# Reading a Binding Site: A Nanobody Against a Head Decoration Protein

The target is a head decoration protein from Enterobacteriaceae; the sequence shown may be only one of its domains. The binder is a nanobody, a single antibody domain that grips mainly through three loops, CDR1 to CDR3.

Target sequence: MPTPYTQLLSGTQELVSTLACFASAGEIKARTPLMQNGAGLMVEWDGTPGKAVYLTISDINTATKNRAQVYKCGVFNIDEINWPDTADTFEKKVSAFVGSGISVQPLGQ

Starting binder sequence: EVQLVESGGGVVQPGGSLRLSCVASRIAEDTHYYAWYRQTPGNQRDWLATIFRYGGEKYADSVKGRFTVSRDNAKNTVYLQMNSLRPEDTALYYCRDIVDDYWGQGTLVTVSS

Here is the predicted structure of the unmutated complex.
């Protein structure tokens, strides 16, 4: 089977991870966009342009765990990300991470 | 500023049902989503359910299949339908605007004979 690294990444920028703190809000799947809430804690990105800052590395049950490593920087394959239903166009997805260390694009760009 | 007001708590028999409401006092922003929590004395608030603006739902394993979250955007109201209630469901129930991090005051549910 192909490695997750070669399927997940769509560019040559170095992948950077960091420790992030989460609000208690249930399970979040791997490769889900995250944003900061009013208390400064990570929650799932709600579809607001430019508000996504991190991407989950693994599945996280935030009901029982309040910290996890997340992707902070990198160029990711737009088709491998678990987008919320509100991000139903290419333009919404590309606009999500503008201003962060993360970029998204299709493979072969 | 957003104020959240929970209602619908009360005393109910084991096996019974109850519907909680949470009303936002301002016209809600279209990007907000909400969650329900409960708390017993001396414990942290436990997450129960989340509802997203466009209708996505998540549930804690302890309530999956018994509780249903829903929303009526025209009324700025979120609901928690609680069925098959058990004595261990006795708690103070809160709604929360997860994005802006506001909490309601809570509404008490007591499940006892």
């Amino acid at each position: 089977m192909p490695t997750p690294y070669t399927q997940l990444l769509s560019g040559t920028q170095e992948l950077v991870s960091t420790l992030a703190c989460f609000a208690s809000a249930g399970e979040i799947k791997a490769r889900t966009p995250l944003m900061q809430n009013g208390a400064g804690l990570m929650v799932e990105w709600d579809g607001t342009p430019g508000k996504a800052v991190y991407l989950t590395i693994s599945d996280i049950n935030t009901a029982t765990k309040n910290r996890a490593q997340v992707y902070k920087c990198g160029v990711f394959n737009i088709d491998e990300i678990n987008w919320p239903d509100t991000a139903d166009t290419f333009e919404k997805k590309v606009s999500a991470f503008v201003g962060s260390g993360i970029s998204v694009q299709p493979l072969g760009q | 500023e957003v104020q959240l007001v929970e209602s619908g708590g009360g005393v109910v028999q084991p096996g019974g049902s109850l519907r909680l409401s949470c009303v936002a006092s301002r016209i809600a922003e279209d990007t907000h989503y909400y969650a329900w929590y409960r708390q017993t004395p001396g414990n942290q608030r436990d997450w129960l359910a989340t509802i997203f603006r466009y209708g996505g739902e998540k549930y804690a394993d302890s309530v999956k299949g018994r509780f249903t979250v829903s929303r009526d955007n025209a009324k700025n109201t979120v609901y928690l339908q609680m069925n098959s209630l058990r004595p261990e469901d006795t708690a103070l129930y809160y709604c929360r605007d997860i994005v802006d991090d506001y909490w309601g005051q809570g509404t008490l549910v007591t499940v006892s004979s």

Residues are numbered sequentially along each chain, so antibody numbering schemes do not apply.

The site poses a mixed chemical problem. The target offers small residues (Ser24, Ala25, Gly26), greasy ones (Met35, Val43) and acidic ones (Glu27, Glu44, Asp46), along with exposed backbone that can hydrogen-bond. A binder has to cover the greasy parts, answer the negative charge and still fit closely. In the starting design, binder Lys58 forms a salt bridge with target Glu44, binder Tyr33 hydrogen-bonds to the backbone of Glu44, and CDR3 lies along target Met35, Asn37, Gly38 and Val43.

Every structure here, and every gain, loss or neutral result, is a computational estimate, not a measurement.

The starting design is the first current lead. Each candidate adds one mutation to whatever the current lead is at that point.

## 1. Arg53Leu

Q: Position 53 is in CDR2. If we introduced Arg53Leu, should we expect the binder to improve?

A: Yes, improvement is predicted, and Arg53Leu joins the current lead. The arginine makes no steady contact with the target, whereas the leucine packs against target Thr86. Nearby, binder Tyr33 now also packs on Glu44, and binder Arg96 hydrogen-bonds to the backbone of Ser24, while Trp47 and Asp101 each give up a little packing. A likely reason is that a greasy side chain settles against the surface here more readily than a charged one.

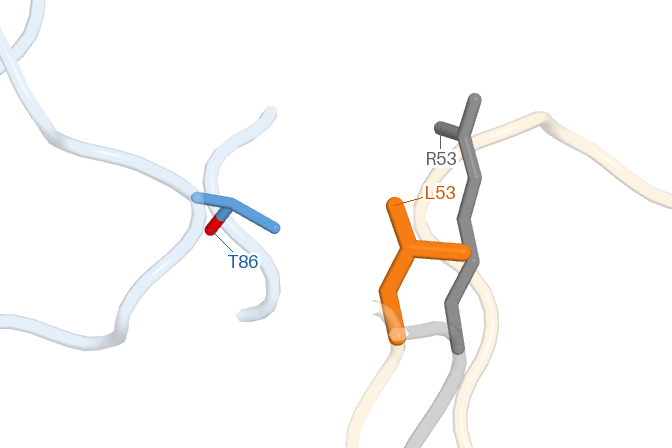
Close-up of Arg53Leu, with the old side chain in gray, the new one in orange and target Thr86 in blue. Each close-up shows one of several predicted models, with close polar atoms joined by dashes; the text counts only contacts that most of the models share.

## 2. Arg96Lys

Q: Position 96 is in CDR3. Does Arg96Lys weaken binding?

A: Yes, and the predicted loss is large, so the current lead stays as it is. Arg96 hydrogen-bonds through its side chain to the backbone of target Ser24. With lysine, the model cannot settle on a reliable placement for the binder. Lysine keeps the positive charge, so charge alone probably does not account for the drop; the contacts do not say what does.

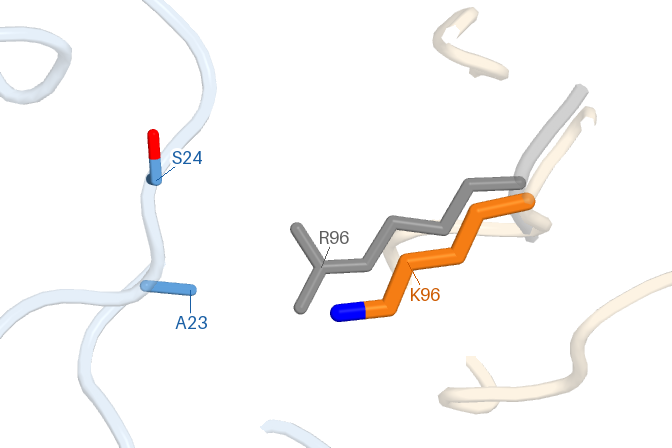
Close-up of Arg96Lys, with target Ala23 and Ser24.

## 3. Ile98Pro

Q: Position 98 is also in CDR3. Is the Ile98Pro variant worth pursuing for binding?

A: No, it is predicted to bind far worse, and the current lead is kept. Ile98 does two jobs: its backbone hydrogen-bonds to target Asn37, and its side chain packs on target Val43. The proline version yields no dependable pose, so neither contact can be counted on. Proline's ring stiffens the backbone, which may be poorly tolerated where the backbone itself touches the target.

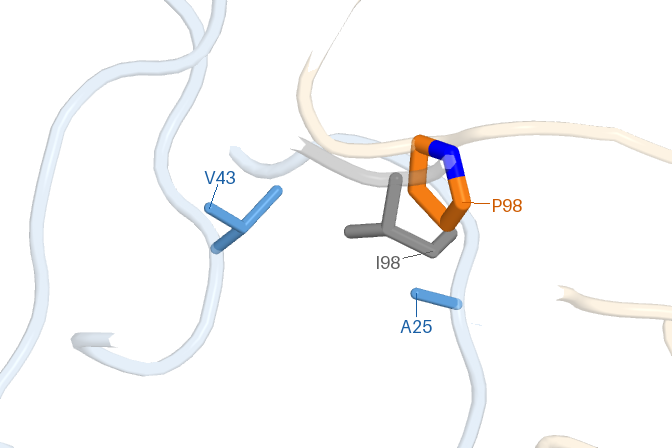
Close-up of Ile98Pro, with target Ala25 and Val43.

## 4. Ile98Ser

Q: Now the same CDR3 position with a small polar residue. Would the Ile98Ser variant bind the target weaker than the current lead, or stronger?

A: Weaker, most likely, and by a wide margin in the predictions. The current lead does not change. Isoleucine's packing on target Val43 and its backbone hydrogen bond to Asn37 are again replaced by an arrangement the model does not trust. Serine is small and polar, so it probably offers too little greasy surface for this spot.

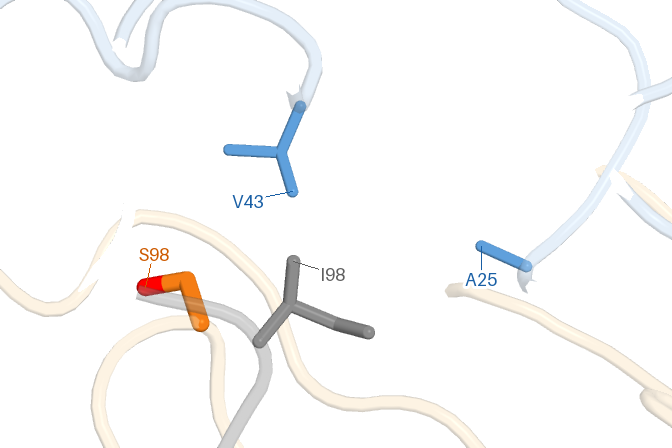
Close-up of Ile98Ser, with the variant laid onto the earlier design's pose and target Ala25 and Val43 drawn.

## 5. Leu53Ile

Q: Back to CDR2, where the current lead carries Leu53. If we introduced Leu53Ile, should we expect the binder to improve?

A: No, a decline is predicted, and Leu53 stays. Leucine packs on target Thr86; isoleucine only grazes it. Other contacts move too: binder Thr50 gains a hydrogen bond to the backbone of Ala25, but Thr31 loses one to Asp46 and Arg96 loses its own to the backbone of Ser24. The two side chains are equally greasy and equal in size, so the difference probably lies in their shape.

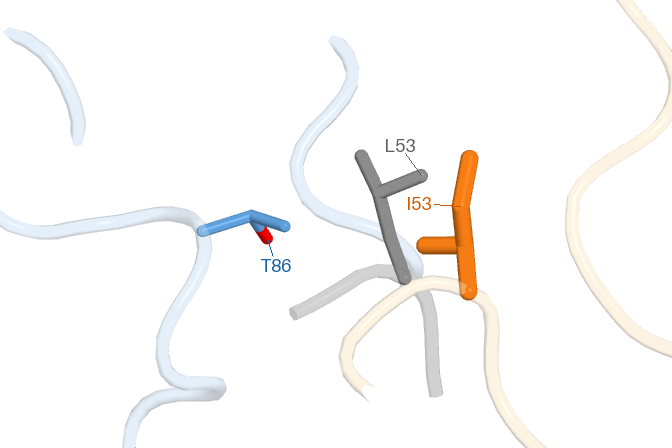
Close-up of Leu53Ile, with target Thr86.

## 6. Ile98Tyr

Q: Position 98 again, this time with a large aromatic residue. Does Ile98Tyr weaken binding?

A: Yes, severely, according to the prediction, so Ile98 remains in the current lead. The isoleucine's packing on target Val43 and its backbone hydrogen bond to Asn37 give way to a pose the model has no confidence in. Tyrosine is much bulkier than isoleucine and carries a polar hydroxyl, and this part of the interface may not have room for it.

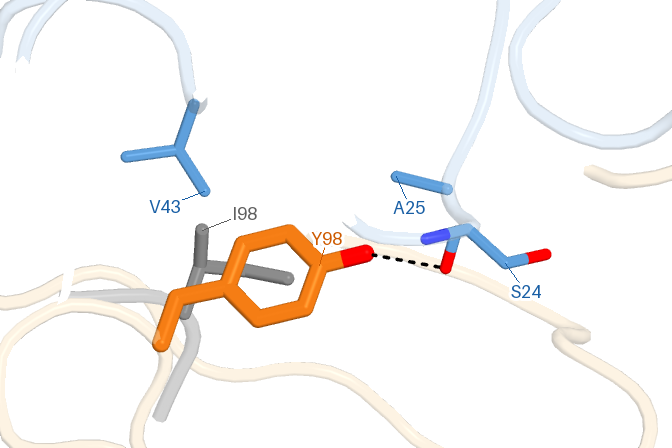
Close-up of Ile98Tyr, with target Ser24, Ala25 and Val43.

## 7. Tyr33Phe

Q: Position 33 is in CDR1, and this mutation removes only a hydroxyl group. Is the Tyr33Phe variant worth pursuing for binding?

A: No, it is predicted to bind worse, and the current lead keeps Tyr33. The tyrosine hydrogen-bonds to the backbone of target Glu44 and packs on Glu44 and Asp46. Phenylalanine retains only the packing on Asp46. Binder Arg96 also loses its hydrogen bond to the backbone of Ser24. Without a hydroxyl, phenylalanine's side chain cannot hydrogen-bond, which plausibly accounts for at least part of the decline.

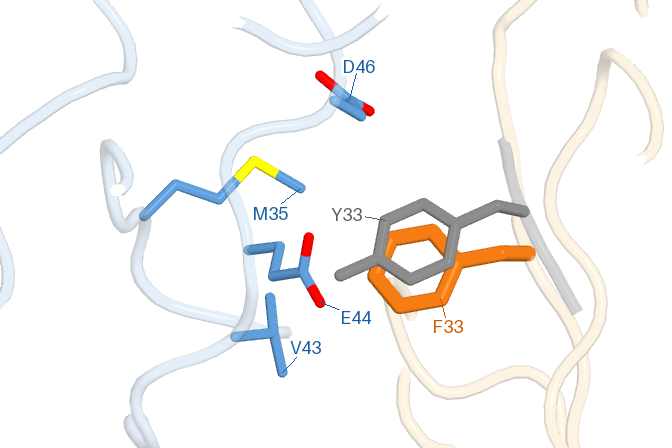
Close-up of Tyr33Phe, with target Met35, Val43, Glu44 and Asp46.

## 8. Gly56Arg

Q: Position 56 is in CDR2, where glycine has no side chain to offer. Would the Gly56Arg variant bind the target weaker than the current lead, or stronger?

A: Stronger, most likely, on the model's estimate. Gly56Arg is carried forward alongside Arg53Leu. The glycine has no steady contact with the target, while the arginine forms a salt bridge with target Glu44. Binder Asp101 also packs on Gly38, though Arg96 loses its hydrogen bond to the backbone of Ser24. The simplest explanation is the attraction between opposite charges.

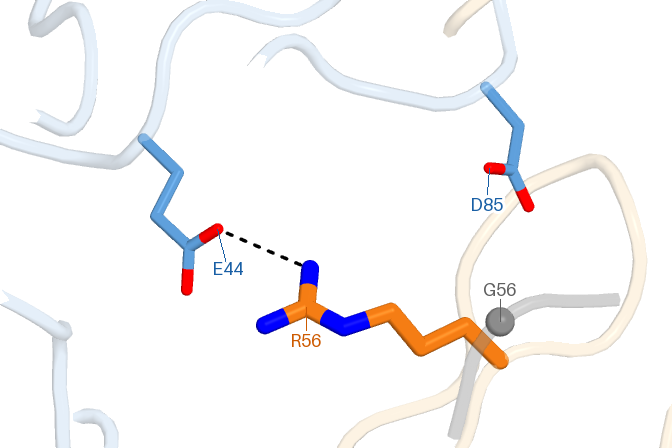
Close-up of Gly56Arg, with target Glu44 and Asp85.

## 9. Asp101Trp

Q: Position 101 is in CDR3. If we introduced Asp101Trp, should we expect the binder to improve?

A: No, a steep decline is predicted, and the current lead stands. Curiously, the tryptophan packs on the same target residues as the aspartate did: Asn37, Gly38 and Ala39. The losses appear elsewhere, as binder Thr31 drops a hydrogen bond to target Thr48 and binder Val99 no longer packs on Met35. Tryptophan is far larger than aspartate, so it may be disturbing its surroundings.

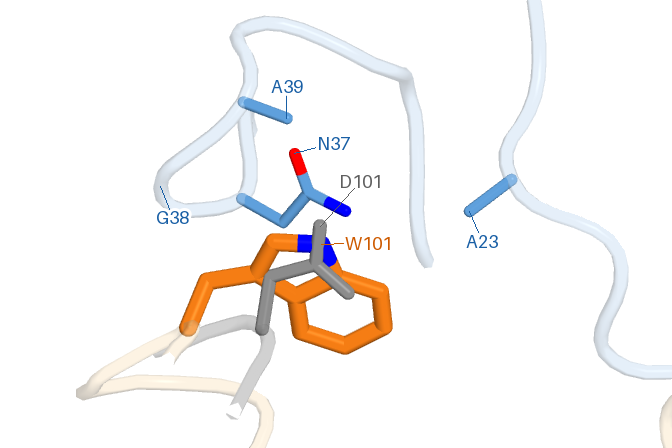
Close-up of Asp101Trp, with target Ala23, Asn37, Gly38 and Ala39.

## 10. Val99Phe

Q: Position 99, in CDR3, holds a modest greasy side chain. Does Val99Phe weaken binding?

A: Yes, the predicted drop is large, and Val99 is retained. Phenylalanine still packs on target Met35 and keeps the backbone-to-backbone hydrogen bond with Gly38, but it loses valine's packing on Asp46. Farther away, Tyr33 lets go of Asp46, Leu53 lets go of Thr86, and Thr31 loses its hydrogen bond to Thr48. New contacts from Trp47 and Thr50 do not compensate. The ring's extra bulk is a plausible cause.

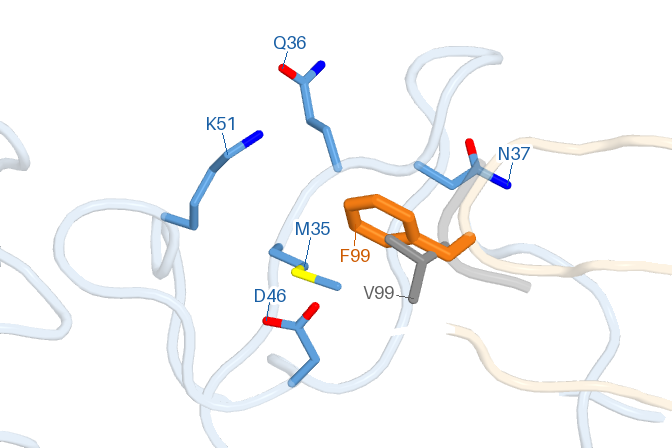
Close-up of Val99Phe, with target Met35, Gln36, Asn37, Asp46 and Lys51.

## 11. Tyr33Val

Q: Back in CDR1, this mutation replaces the whole aromatic ring with a small greasy side chain. Is the Tyr33Val variant worth pursuing for binding?

A: No, it is predicted to bind worse, so the current lead still has Tyr33. The tyrosine's hydrogen bond to the backbone of target Glu44 and its packing on Glu44 and Asp46 all vanish, leaving valine with no steady contact. Thr31 and Leu53 lose contacts as well. Valine is probably too small to cover this patch, and its side chain cannot hydrogen-bond.

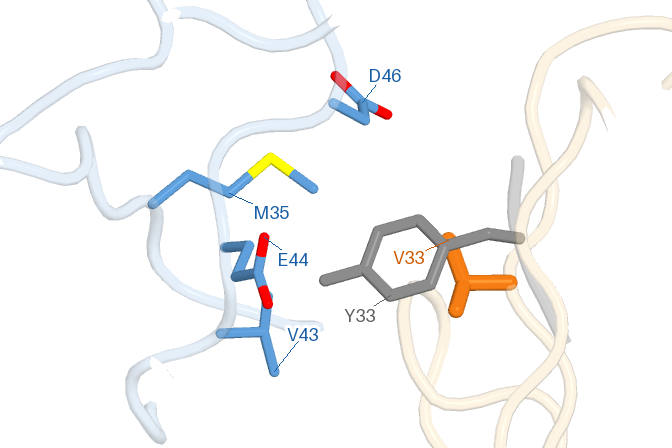
Close-up of Tyr33Val, with target Met35, Val43, Glu44 and Asp46.

## 12. Ile98Leu

Q: Position 98 once more, with a greasy side chain of the same size but a different shape. Would the Ile98Leu variant bind the target weaker than the current lead, or stronger?

A: Stronger, most likely, by the model's reckoning. Ile98Leu enters the current lead with Arg53Leu and Gly56Arg. The backbone hydrogen bond to target Asn37 survives, while the side chain's packing shifts from Val43 to Ala25. Binder Asp101 also gains a hydrogen bond to Asn37. Leucine keeps the greasy character, and its different branching may suit this spot better.

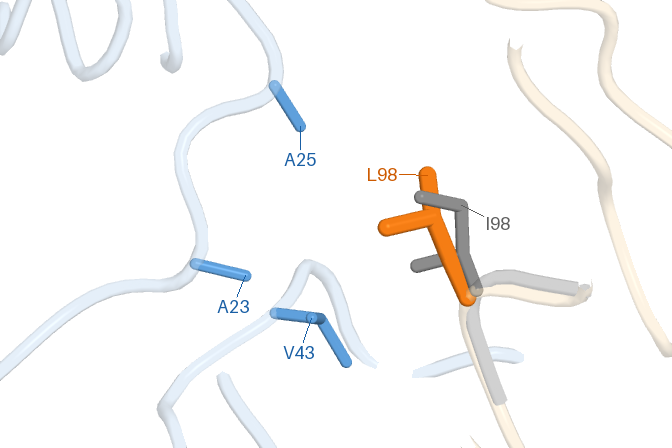
Close-up of Ile98Leu, with target Ala23, Ala25 and Val43.

## 13. Tyr33His

Q: Histidine in CDR1 keeps a ring, but a smaller and more polar one. If we introduced Tyr33His, should we expect the binder to improve?

A: No, a steep decline is predicted, and the current lead is unchanged. Histidine still hydrogen-bonds to the backbone of target Glu44 and packs on Asp46, but tyrosine's packing on Val43 and Glu44 is gone. Thr31 also loses its contacts with Asp46. The smaller ring probably covers less of the surface, though the contacts do not explain why the predicted drop is so large.

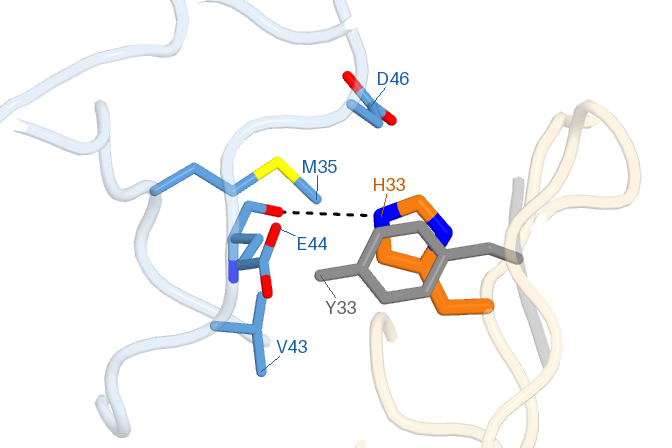
Close-up of Tyr33His, with target Met35, Val43, Glu44 and Asp46.

## 14. His32Asn

Q: Next door in CDR1 is position 32. Does His32Asn weaken binding?

A: No, predicted binding looks unaffected, and the current lead keeps His32. Neither the histidine nor the asparagine makes a steady contact with the target. That fits the neutral result: a side chain that does not take part in the interface has little to lose there.

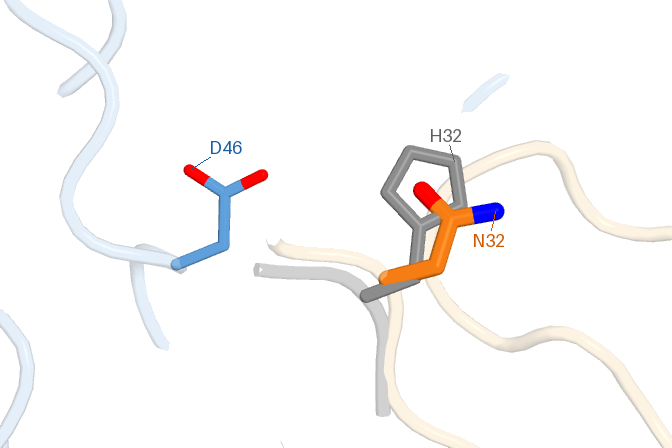
Close-up of His32Asn, with target Asp46.

## 15. Asp100Gly

Q: Position 100 is in CDR3, and this mutation removes a charged side chain. Is the Asp100Gly variant worth pursuing for binding?

A: Not for binding; the prediction is essentially unchanged, and Asp100 stays in the current lead. The aspartate only brushes target Gly38 and Ala39, and glycine only brushes Gly38. Elsewhere, Thr50 gains a hydrogen bond to the backbone of Ala25 while Lys58 loses one to the same residue. With so little contact at the start, removing the side chain probably costs little.

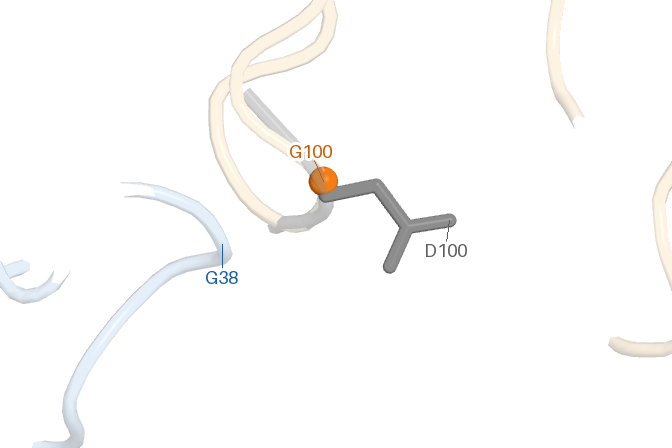
Close-up of Asp100Gly, with target Gly38.

## 16. Val99Tyr

Q: Position 99 again, now with an aromatic ring that carries a hydroxyl. Would the Val99Tyr variant bind the target weaker than the current lead, or stronger?

A: Weaker, most likely, with a large predicted loss, so Val99 stays. Tyrosine keeps the packing on target Met35 and the backbone pairing with Gly38, and even adds a hydrogen bond to target Lys51. Yet Thr31 loses its hydrogen bond to Asp46, and Lys58 loses one to the backbone of Ala25. As with phenylalanine, excess bulk is the likely problem.

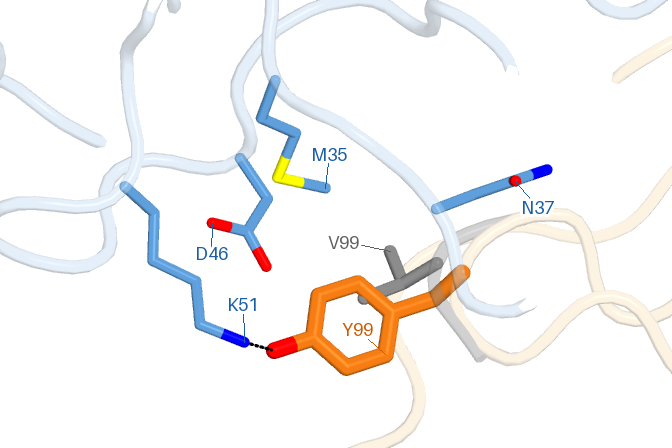
Close-up of Val99Tyr, with target Met35, Asn37, Asp46 and Lys51.

## The resulting design

The best design overall carries Arg53Leu, Gly56Arg and Ile98Leu. It is predicted to bind far better than the starting design, and the model is confident in its interface.

Final binder sequence: EVQLVESGGGVVQPGGSLRLSCVASRIAEDTHYYAWYRQTPGNQRDWLATIFLYGREKYADSVKGRFTVSRDNAKNTVYLQMNSLRPEDTALYYCRDLVDDYWGQGTLVTVSS

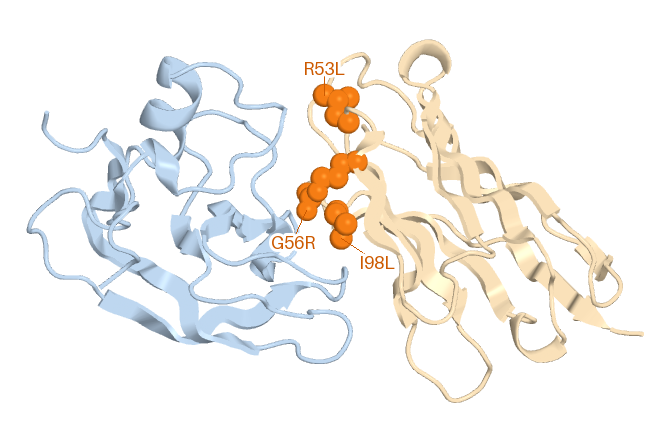
The whole final complex, with the target in pale blue, the binder in pale orange and the side chains that differ from the start as orange spheres.

## What this target wants from a binder

In CDR2, the predictions favor leucine at position 53, packed on target Thr86; arginine and isoleucine both do worse. They favor arginine at position 56, where it joins Lys58 in answering the negative charge of Glu44.

In CDR1, position 33 wants tyrosine, which combines a broad ring with a hydrogen bond to the backbone of Glu44. Phenylalanine, valine and histidine each lose part of that, and all are predicted to be worse.

In CDR3, position 98 wants a mid-sized greasy side chain, with leucine ahead of isoleucine; proline, serine and tyrosine all fail there. Position 99 favors compact valine over either large aromatic, and position 101 favors aspartate over tryptophan. Arg96 is best left alone, at least in place of lysine, although the reason is unclear. Positions 32 and 100 tolerate the single change tried at each, so they offer freedom rather than grip.

The main thing to avoid is bulk in CDR3, even when it brings a new contact. Contacts elsewhere often shift along with a mutation, so these explanations remain inferences.